Scientist: The target is a UspA domain-containing protein: MKILVGYDGTNAAKEALNLVKMHAKSFGATVDIVTSMEKGTENERERIEQAERGLEWAKSLFEDDNLECNTHLLIRGLAPGEDLVQFAEENQVDEIVVGVKRRSKVGKLLMGSTAQFIILQASCPVVSVK

The starting antibody Fv, numbered sequentially along each chain, is: VH: QVQLQESGPGLVKPSETLSLTCTVSGFSIRGSEWHWVRQAPGKGLEWLGVIKSSGRTNYNTPFTSRLTISVDTSKNQFSLKLSSVTAADTAVYYCARQYYSRLQHWGQGTLVTVSS VL: EIVLTQSPDFQSVTPKEKVTITCRASQSIGYELHWYQQKPDQSPKLLIKHALLLHSGIPSRFSGSGSGTDFTLTINSLEAEDAATYYCQQSYSTPQTFGQGTKLEIK

In silico complex, binder last:
């Protein structure tokens, strides 16, 4: 079994990592932690370095439990939602986990465009974490 | 520290199978993506294939019928078998570890000569 | 298959000069382009990752630039030890591919 978790450094993504750790232990699953970067600004060098550092931190959460975990930084010129769905298909991922945040001032849950795309377009189960 | 070392026969007869092993130390072979790259004498680098953490392989198009990459987790090794070799398969063979899409760790390389 | 075309194929250079090597991809690959140095009788060595980032332990005279289809490796103030063959490699898709190489020689 293979679990994909999208990671962007947000608190919601960190909660998603905690859930994936529990699922990987329960199912004996391998984990792919994926950050997708869209074409960016003039500071792309710094953004890439930060993304790699964040992924190394995320991977460290899985090392103490002897879990198989791989990290991926994708800079393919695709929107993040497309990139994660394409990665999941290319790698025969069984479950995608994404963090979602509440963004509404009036208490209504608003889901970011990346999470919406993944939920609607993925061919495998998607788990959202608040 | 991650270290990779290629091993296997340096001489293989035409039409036989070239078989190489890469021994990995300092890191578990599970949870990484492992590549074979070769270089004919005086020529450039040629990507052969990869075995991914899922156990899936991808091979360069010319090699899809002749190449097998596999992993032995109990020995912390991965291997290459190339069948039906000819003199054109004479090359230095490198194993490499992928880290964030790039080939960051390389073995020292081993020359395999295909000759009768 | 994504073809990477390097230029020049070889270049004879004088120490202290600035050297520029280019790599052109047959389609857009974003930043999924990496540079390697190979000295005679040695394994390739990672220089530049994701088009832009200097790998740990690589001298600051090396730099990378570009995105999409056009990429550049620059060596500021060439040193004698930089005589080597340089390769670009794309990780955008399988089969992964290398450029044909650029050989630098010291005059």
């Amino acid at each position: 079994m293979k679990i994909l978790v999208g990671y962007d450094g947000t608190n919601a993504a960190k909660e998603a990592l905690n859930l994936v750790k529990m699922h990987a232990k329960s199912f004996g699953a391998t984990v792919d932690i994926v950050t997708s970067m869209e074409k960016g600004t003039e500071n792309e060098r710094e953004r890439i370095e930060q993304a790699e550092r964040g992924l190394e931190w995320a991977k460290s959460l899985f090392e103490d439990d002897n879990l198989e975990c791989n990290t991926h930084l994708l800079i393919r010129g695709l929107a993040p939602g497309e990139d994660l769905v394409q990665f999941a298909e290319e790698n025969q991922v069984d479950e995608i986990v994404v963090g979602v945040k509440r963004r509404s001032k009036v208490g209504k849950l608003l889901m970011g465009s990346t999470a919406q795309f993944i939920i609607l377009q993925a061919s495998c189960p998607v788990v959202s974490v608040k | 520290q991650v270290q990779l070392q290629e091993s296997g026969p340096g001489l293989v007869k035409p039409s036989e199978t070239l078989s190489l092993t890469c021994t990995v130390s300092g890191f578990s072979i599970r949870g990484s993506e492992w590549h074979w790259v070769r270089q004919a004498p005086g020529k450039g680098l040629e990507w052969l294939g990869v075995i991914k953490s899922s156990g899936r392989t991808n091979y360069n198009t010319p090699f899809t019928s002749r190449l097998t990459i596999s992993v032995d987790t109990s020995k912390n090794q991965f291997s290459l078998k190339l069948s039906s070799v000819t003199a054109a398969d004479t090359a230095v063979y490198y194993c490499a570890r992928q880290y964030y899409s790039r080939l960051q760790h390389w073995g020292q390389g081993t020359l395999v000569t295909v000759s009768s | 298959e994504i073809v990477l075309t390097q230029s020049p194929d070889f270049q004879s250079v004088t120490p202290k000069e600035k050297v520029t090597i280019t790599c052109r991809a047959s389609q857009s690959i974003g930043y999924e382009l990496h540079w390697y140095q190979q000295k005679p009788d040695q394994s390739p060595k990672l220089l530049i990752k994701h088009a832009l980032l200097l790998h740990s332990g690589i001298p600051s005279r090396f730099s990378g630039s570009g995105s999409g289809t056009d990429f550049t490796l620059t060596i500021n103030s060439l040193e004698a030890e930089d005589a080597a063959t340089y390769y670009c490699q794309q990780s955008y898709s399988t089969p992964q591919t290398f450029g044909q190489g650029t050989k630098l020689e010291i005059k």

Colleague: All structures, and the effect of every replacement, are inferred from computational predictions rather than measured.

Scientist: What happens with VH Tyr99 to His together with VL Glu32 to Leu?

Colleague: The pair ranks far lower. In the parent sequence, VH Tyr99 hydrogen-bonds to target Glu56, while VL Glu32 rests against target Ile75 and Arg76 and bonds to the Ile75 backbone. The model cannot place the variant reliably, so its contacts offer no explanation, and neither replacement can be blamed alone.

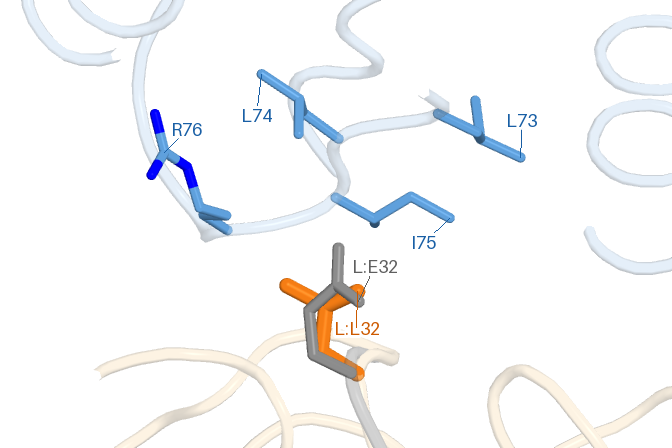
VL Glu32 to Leu, with the old side chain gray, the new one orange, and target Leu73 through Arg76 blue. The close-ups each come from a single predicted structure, whose polar contacts are dashed; only those that persist from model to model count as bonds in the text.

Scientist: And VL Tyr92 to His?

Colleague: It ranks about the same, so the parent sequence stays. Either ring lies against target Arg76. A hydrogen bond appears between VH Lys52 and target Asn91, without evident benefit.

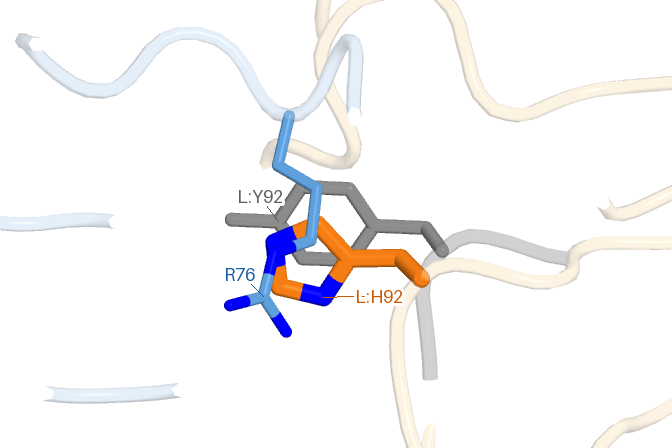
VL Tyr92 to His beside target Arg76.

Scientist: What about VH Tyr100 to Asn, in CDR-H3?

Colleague: That is computed to be favorable and is carried forward. The tyrosine touches target Leu55, Glu56, Thr71 and His72, hydrogen-bonding to Glu56 and Thr71. Asparagine keeps only a bond to Thr71, but VH Ser101 now bonds to the target's Leu73 backbone, VH Phe27 meets target Lys59, and VL Lys49 settles against target Glu52. The smaller side chain may let its neighbors sit closer.

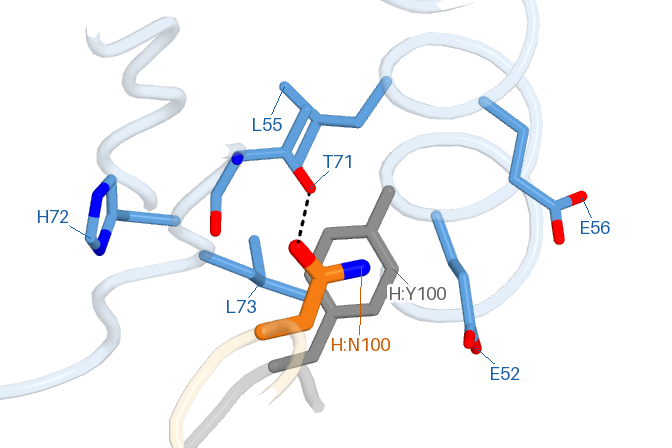
VH Tyr100 to Asn among target Leu55, Glu56, Thr71 and His72.

Scientist: How does VL Tyr92 to His fare on this parent sequence?

Colleague: It is computed to be neutral and is not kept. Histidine stays against target Arg76 and adds a hydrogen bond to its backbone. Other contacts form, including one from VH Gly31 to target Asn70, while VH Phe27 leaves target Lys59.

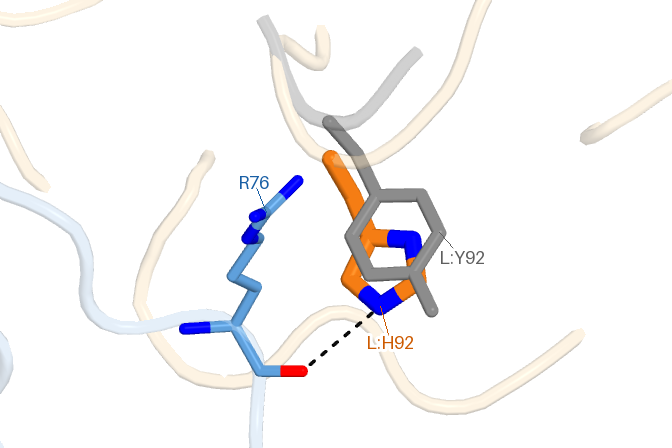
VL Tyr92 to His next to target Arg76.

Scientist: What does VL Glu32 to Met do?

Colleague: The variant is more likely to bind, by the model, and becomes the parent sequence. Methionine gives up glutamate's hydrogen bond to the target's Ile75 backbone but covers Leu74 as well as Ile75 and Arg76. A flexible, uncharged side chain probably suits this partly hydrophobic stretch better than a carboxylate, which is costly to remove from water.

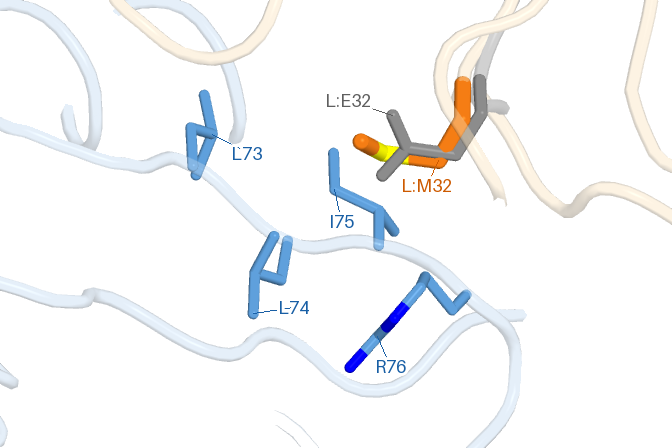
VL Glu32 to Met with target Leu74, Ile75 and Arg76.

Scientist: The next step combines VH Glu33 to Asp with VL Tyr92 to His. How does it rank?

Colleague: Higher, and both replacements join the parent sequence. VH Glu33 sits near the like charge of target Asp32, whereas the shorter aspartate only grazes target Asn70 and His72. VL His92 again adds a bond to the target's Arg76 backbone, and VH Arg56 gains bonds to the backbone of target Glu89 and Glu90. Reduced repulsion is a plausible reason, since His92 alone is neutral in earlier steps, but neither replacement is isolated in this background.

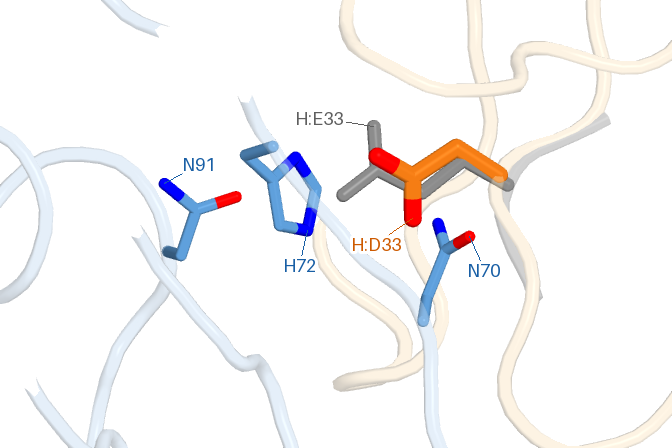
VH Glu33 to Asp near target Asn70, His72 and Asn91.

Scientist: What about VH Tyr99 to Arg with VH Asn100 to Arg?

Colleague: Together they are computed to be unfavorable. VH Tyr99 now leans on target Lys59, and an arginine there forms a salt bridge with target Glu56 but brings positive charge close to that lysine. VH Arg100 pairs with target Glu52 and Glu56, yet loses asparagine's backbone-to-backbone bond with target Thr71. VH Arg30 also loses its salt bridge to target Glu68. These costs seem to outweigh the new charge pairs.

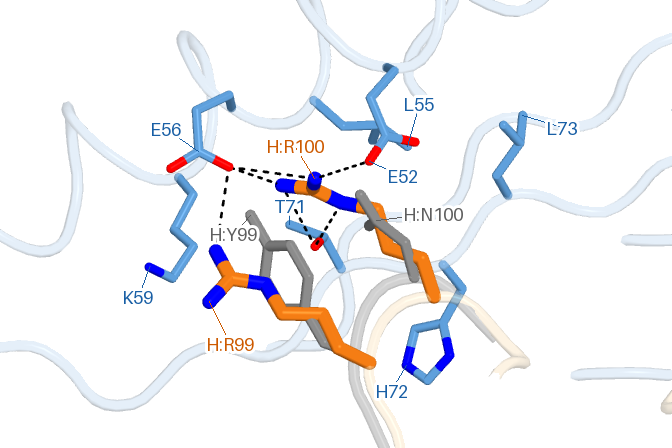
VH Tyr99 to Arg and Asn100 to Arg with target Glu52, Glu56, Lys59 and Thr71.

Scientist: And VH Gly31 to Asn, in CDR-H1?

Colleague: The ranking hardly moves, so glycine stays. Where glycine only skims the surface, asparagine contacts target Glu68 and bonds to the Cys69 backbone. Hydrogen bonds also appear elsewhere, but VH Arg30 releases target Gly28 and Thr30, perhaps offsetting the gains.

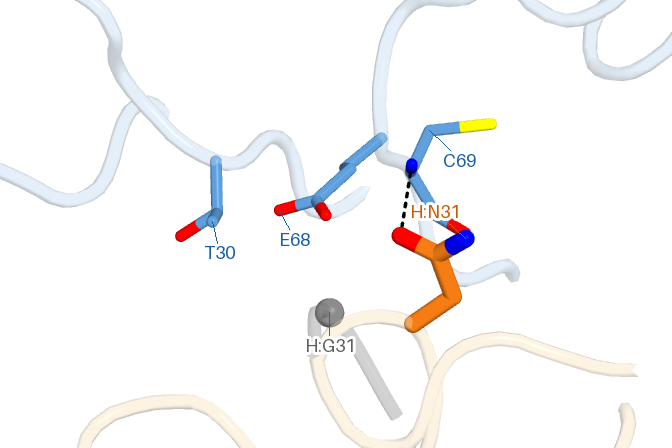
VH Gly31 to Asn by target Thr30, Glu68 and Cys69.

Scientist: How about VH Lys52 to Thr plus VL His50 to Trp?

Colleague: By the model, that variant is less likely to bind. Threonine scarcely reaches target Asn91, to which the lysine hydrogen-bonds. Tryptophan keeps histidine's contacts with target Ile48, Leu73 and Ile75 and adds Glu52, but lacks its bond to the Leu73 backbone. VH Arg30 and Arg56 lose bonds to the target backbone too. The missing hydrogen bonds may explain the drop, though either replacement could be responsible.

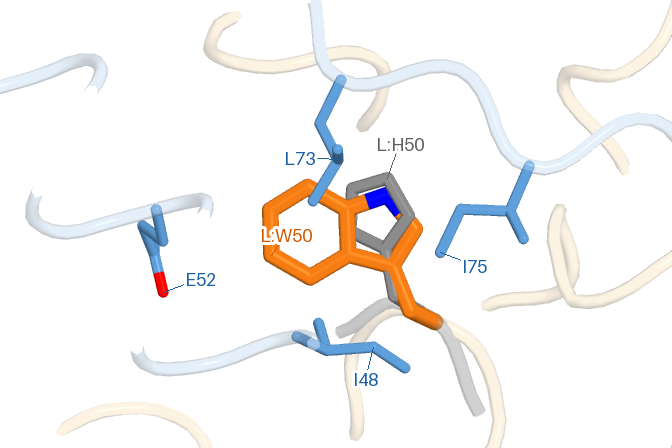
VL His50 to Trp among target Ile48, Glu52, Leu73 and Ile75.

Scientist: What comes of VL Met32 to Phe?

Colleague: It is computed to be strongly unfavorable. Methionine lies along target Leu74, Ile75 and Arg76, but phenylalanine yields no trustworthy arrangement of the complex to inspect. A rigid ring may not fit where a slender chain does. The earlier leucine variant is consistent with a need for that shape, although it carries a second replacement.

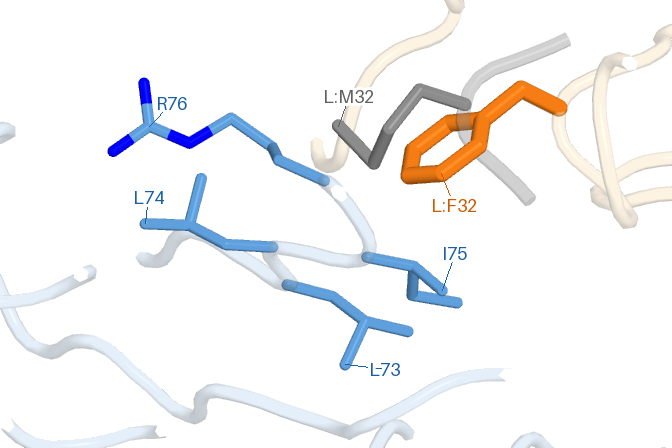
VL Met32 to Phe alongside target Leu73 through Arg76.

Scientist: And VH Ser28 to Arg with VL Leu52 to Trp?

Colleague: This step ranks lower. Arginine forms a salt bridge with target Glu68, which serine hardly reaches. Tryptophan retains leucine's packing and backbone hydrogen bond with target Arg45 but loses contact with target Glu44, which now bonds to VL Tyr31. These contacts do not clearly account for the decline.

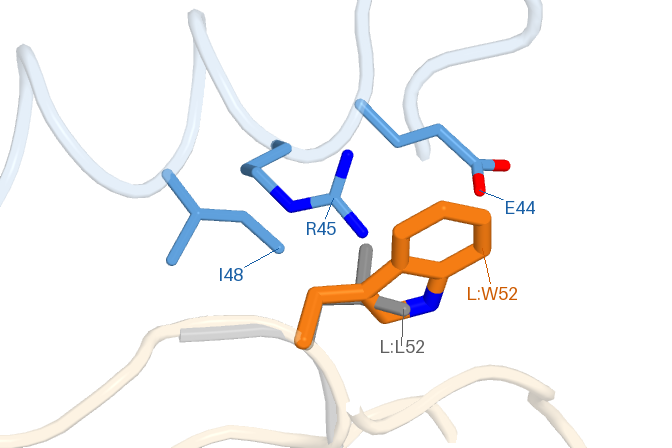
VL Leu52 to Trp near target Glu44, Arg45 and Ile48.

Scientist: What about VH Ser32 to Gly with VL Leu52 to Val?

Colleague: They rank level with the parent sequence, which stays. Serine and glycine both merely brush target Asn70. Valine, like tryptophan, holds target Arg45 and loses Glu44, so that loss alone probably does not explain the previous step. VH Arg97 also no longer sits near target Lys59.

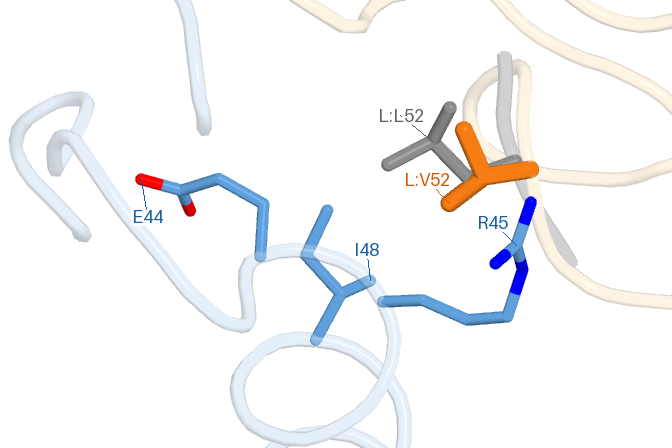
VL Leu52 to Val near target Glu44, Arg45 and Ile48.

Scientist: How does VL Tyr31 to Arg compare?

Colleague: It is about as likely to bind, by the model, and is not adopted. Tyrosine touches target Lys39, Glu44, Ile48 and Ile75. Arginine trades the Lys39 and Ile48 contacts for a salt bridge to Glu44, while keeping the backbone-to-backbone bond with Ile75. Gains and losses elsewhere appear to balance too.

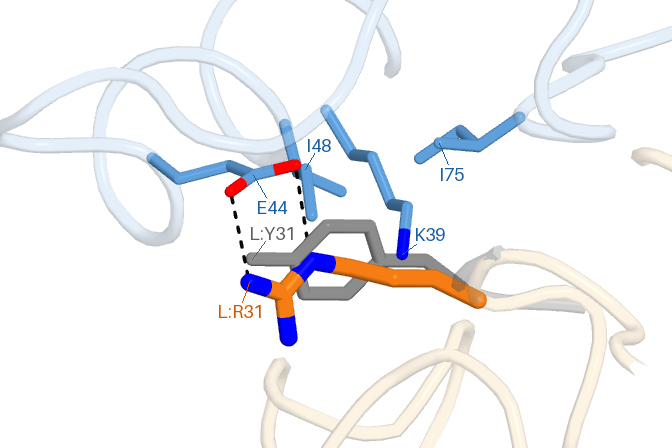
VL Tyr31 to Arg with target Lys39, Glu44, Ile48 and Ile75.

Scientist: And VL Tyr31 to Phe?

Colleague: The ranking is essentially unchanged, and tyrosine remains. Phenylalanine preserves the same packing and backbone bond, suggesting that the hydroxyl contributes little.

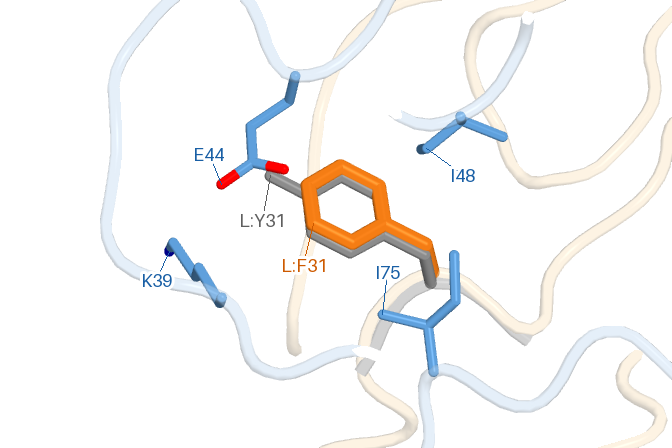
VL Tyr31 to Phe with target Lys39, Glu44, Ile48 and Ile75.

Scientist: Which design ranks highest overall?

Colleague: The one carrying VH Glu33 to Asp, VH Tyr100 to Asn, VL Glu32 to Met and VL Tyr92 to His. It ranks far above the start, with a confidently predicted interface: VH: QVQLQESGPGLVKPSETLSLTCTVSGFSIRGSDWHWVRQAPGKGLEWLGVIKSSGRTNYNTPFTSRLTISVDTSKNQFSLKLSSVTAADTAVYYCARQYNSRLQHWGQGTLVTVSS VL: EIVLTQSPDFQSVTPKEKVTITCRASQSIGYMLHWYQQKPDQSPKLLIKHALLLHSGIPSRFSGSGSGTDFTLTINSLEAEDAATYYCQQSHSTPQTFGQGTKLEIK

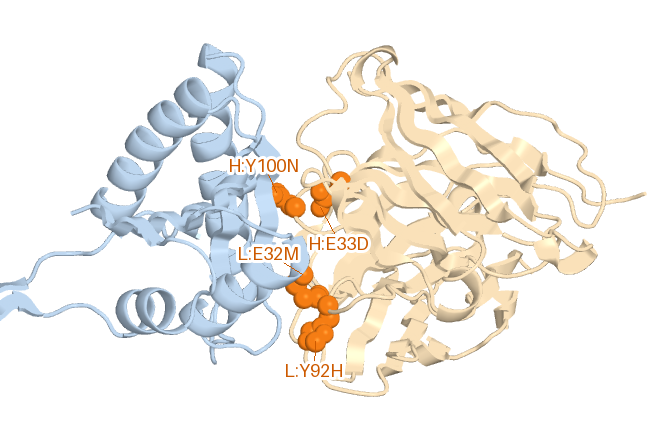
The final complex, with the target pale blue, the binder pale orange and the replaced side chains as orange spheres.

Scientist: So what does this target want from a binder?

Colleague: The predictions favor hydrogen bonds to the target's backbone: VH Asn100 to Thr71, VH Ser101 and VL His50 to Leu73, and VL Tyr31 to Ile75. Around these, VH Arg30 pairs with target Glu68, VH Arg102 and VL Lys49 pair with target Glu52, and CDR-H2 holds target Glu89 through Gln92.

The clearest preferences are a small polar side chain at VH 100 and a flexible hydrophobic one at VL 32, while VH Asp33 and VL His92 are favored together. VL 31 tolerates tyrosine, phenylalanine or arginine. The model disfavors phenylalanine at VL 32 and, with less certain attribution, leucine there, paired arginines at VH 99 and 100, and tryptophan at VL 50 or 52. Extra salt bridges alone do not ensure better predicted binding.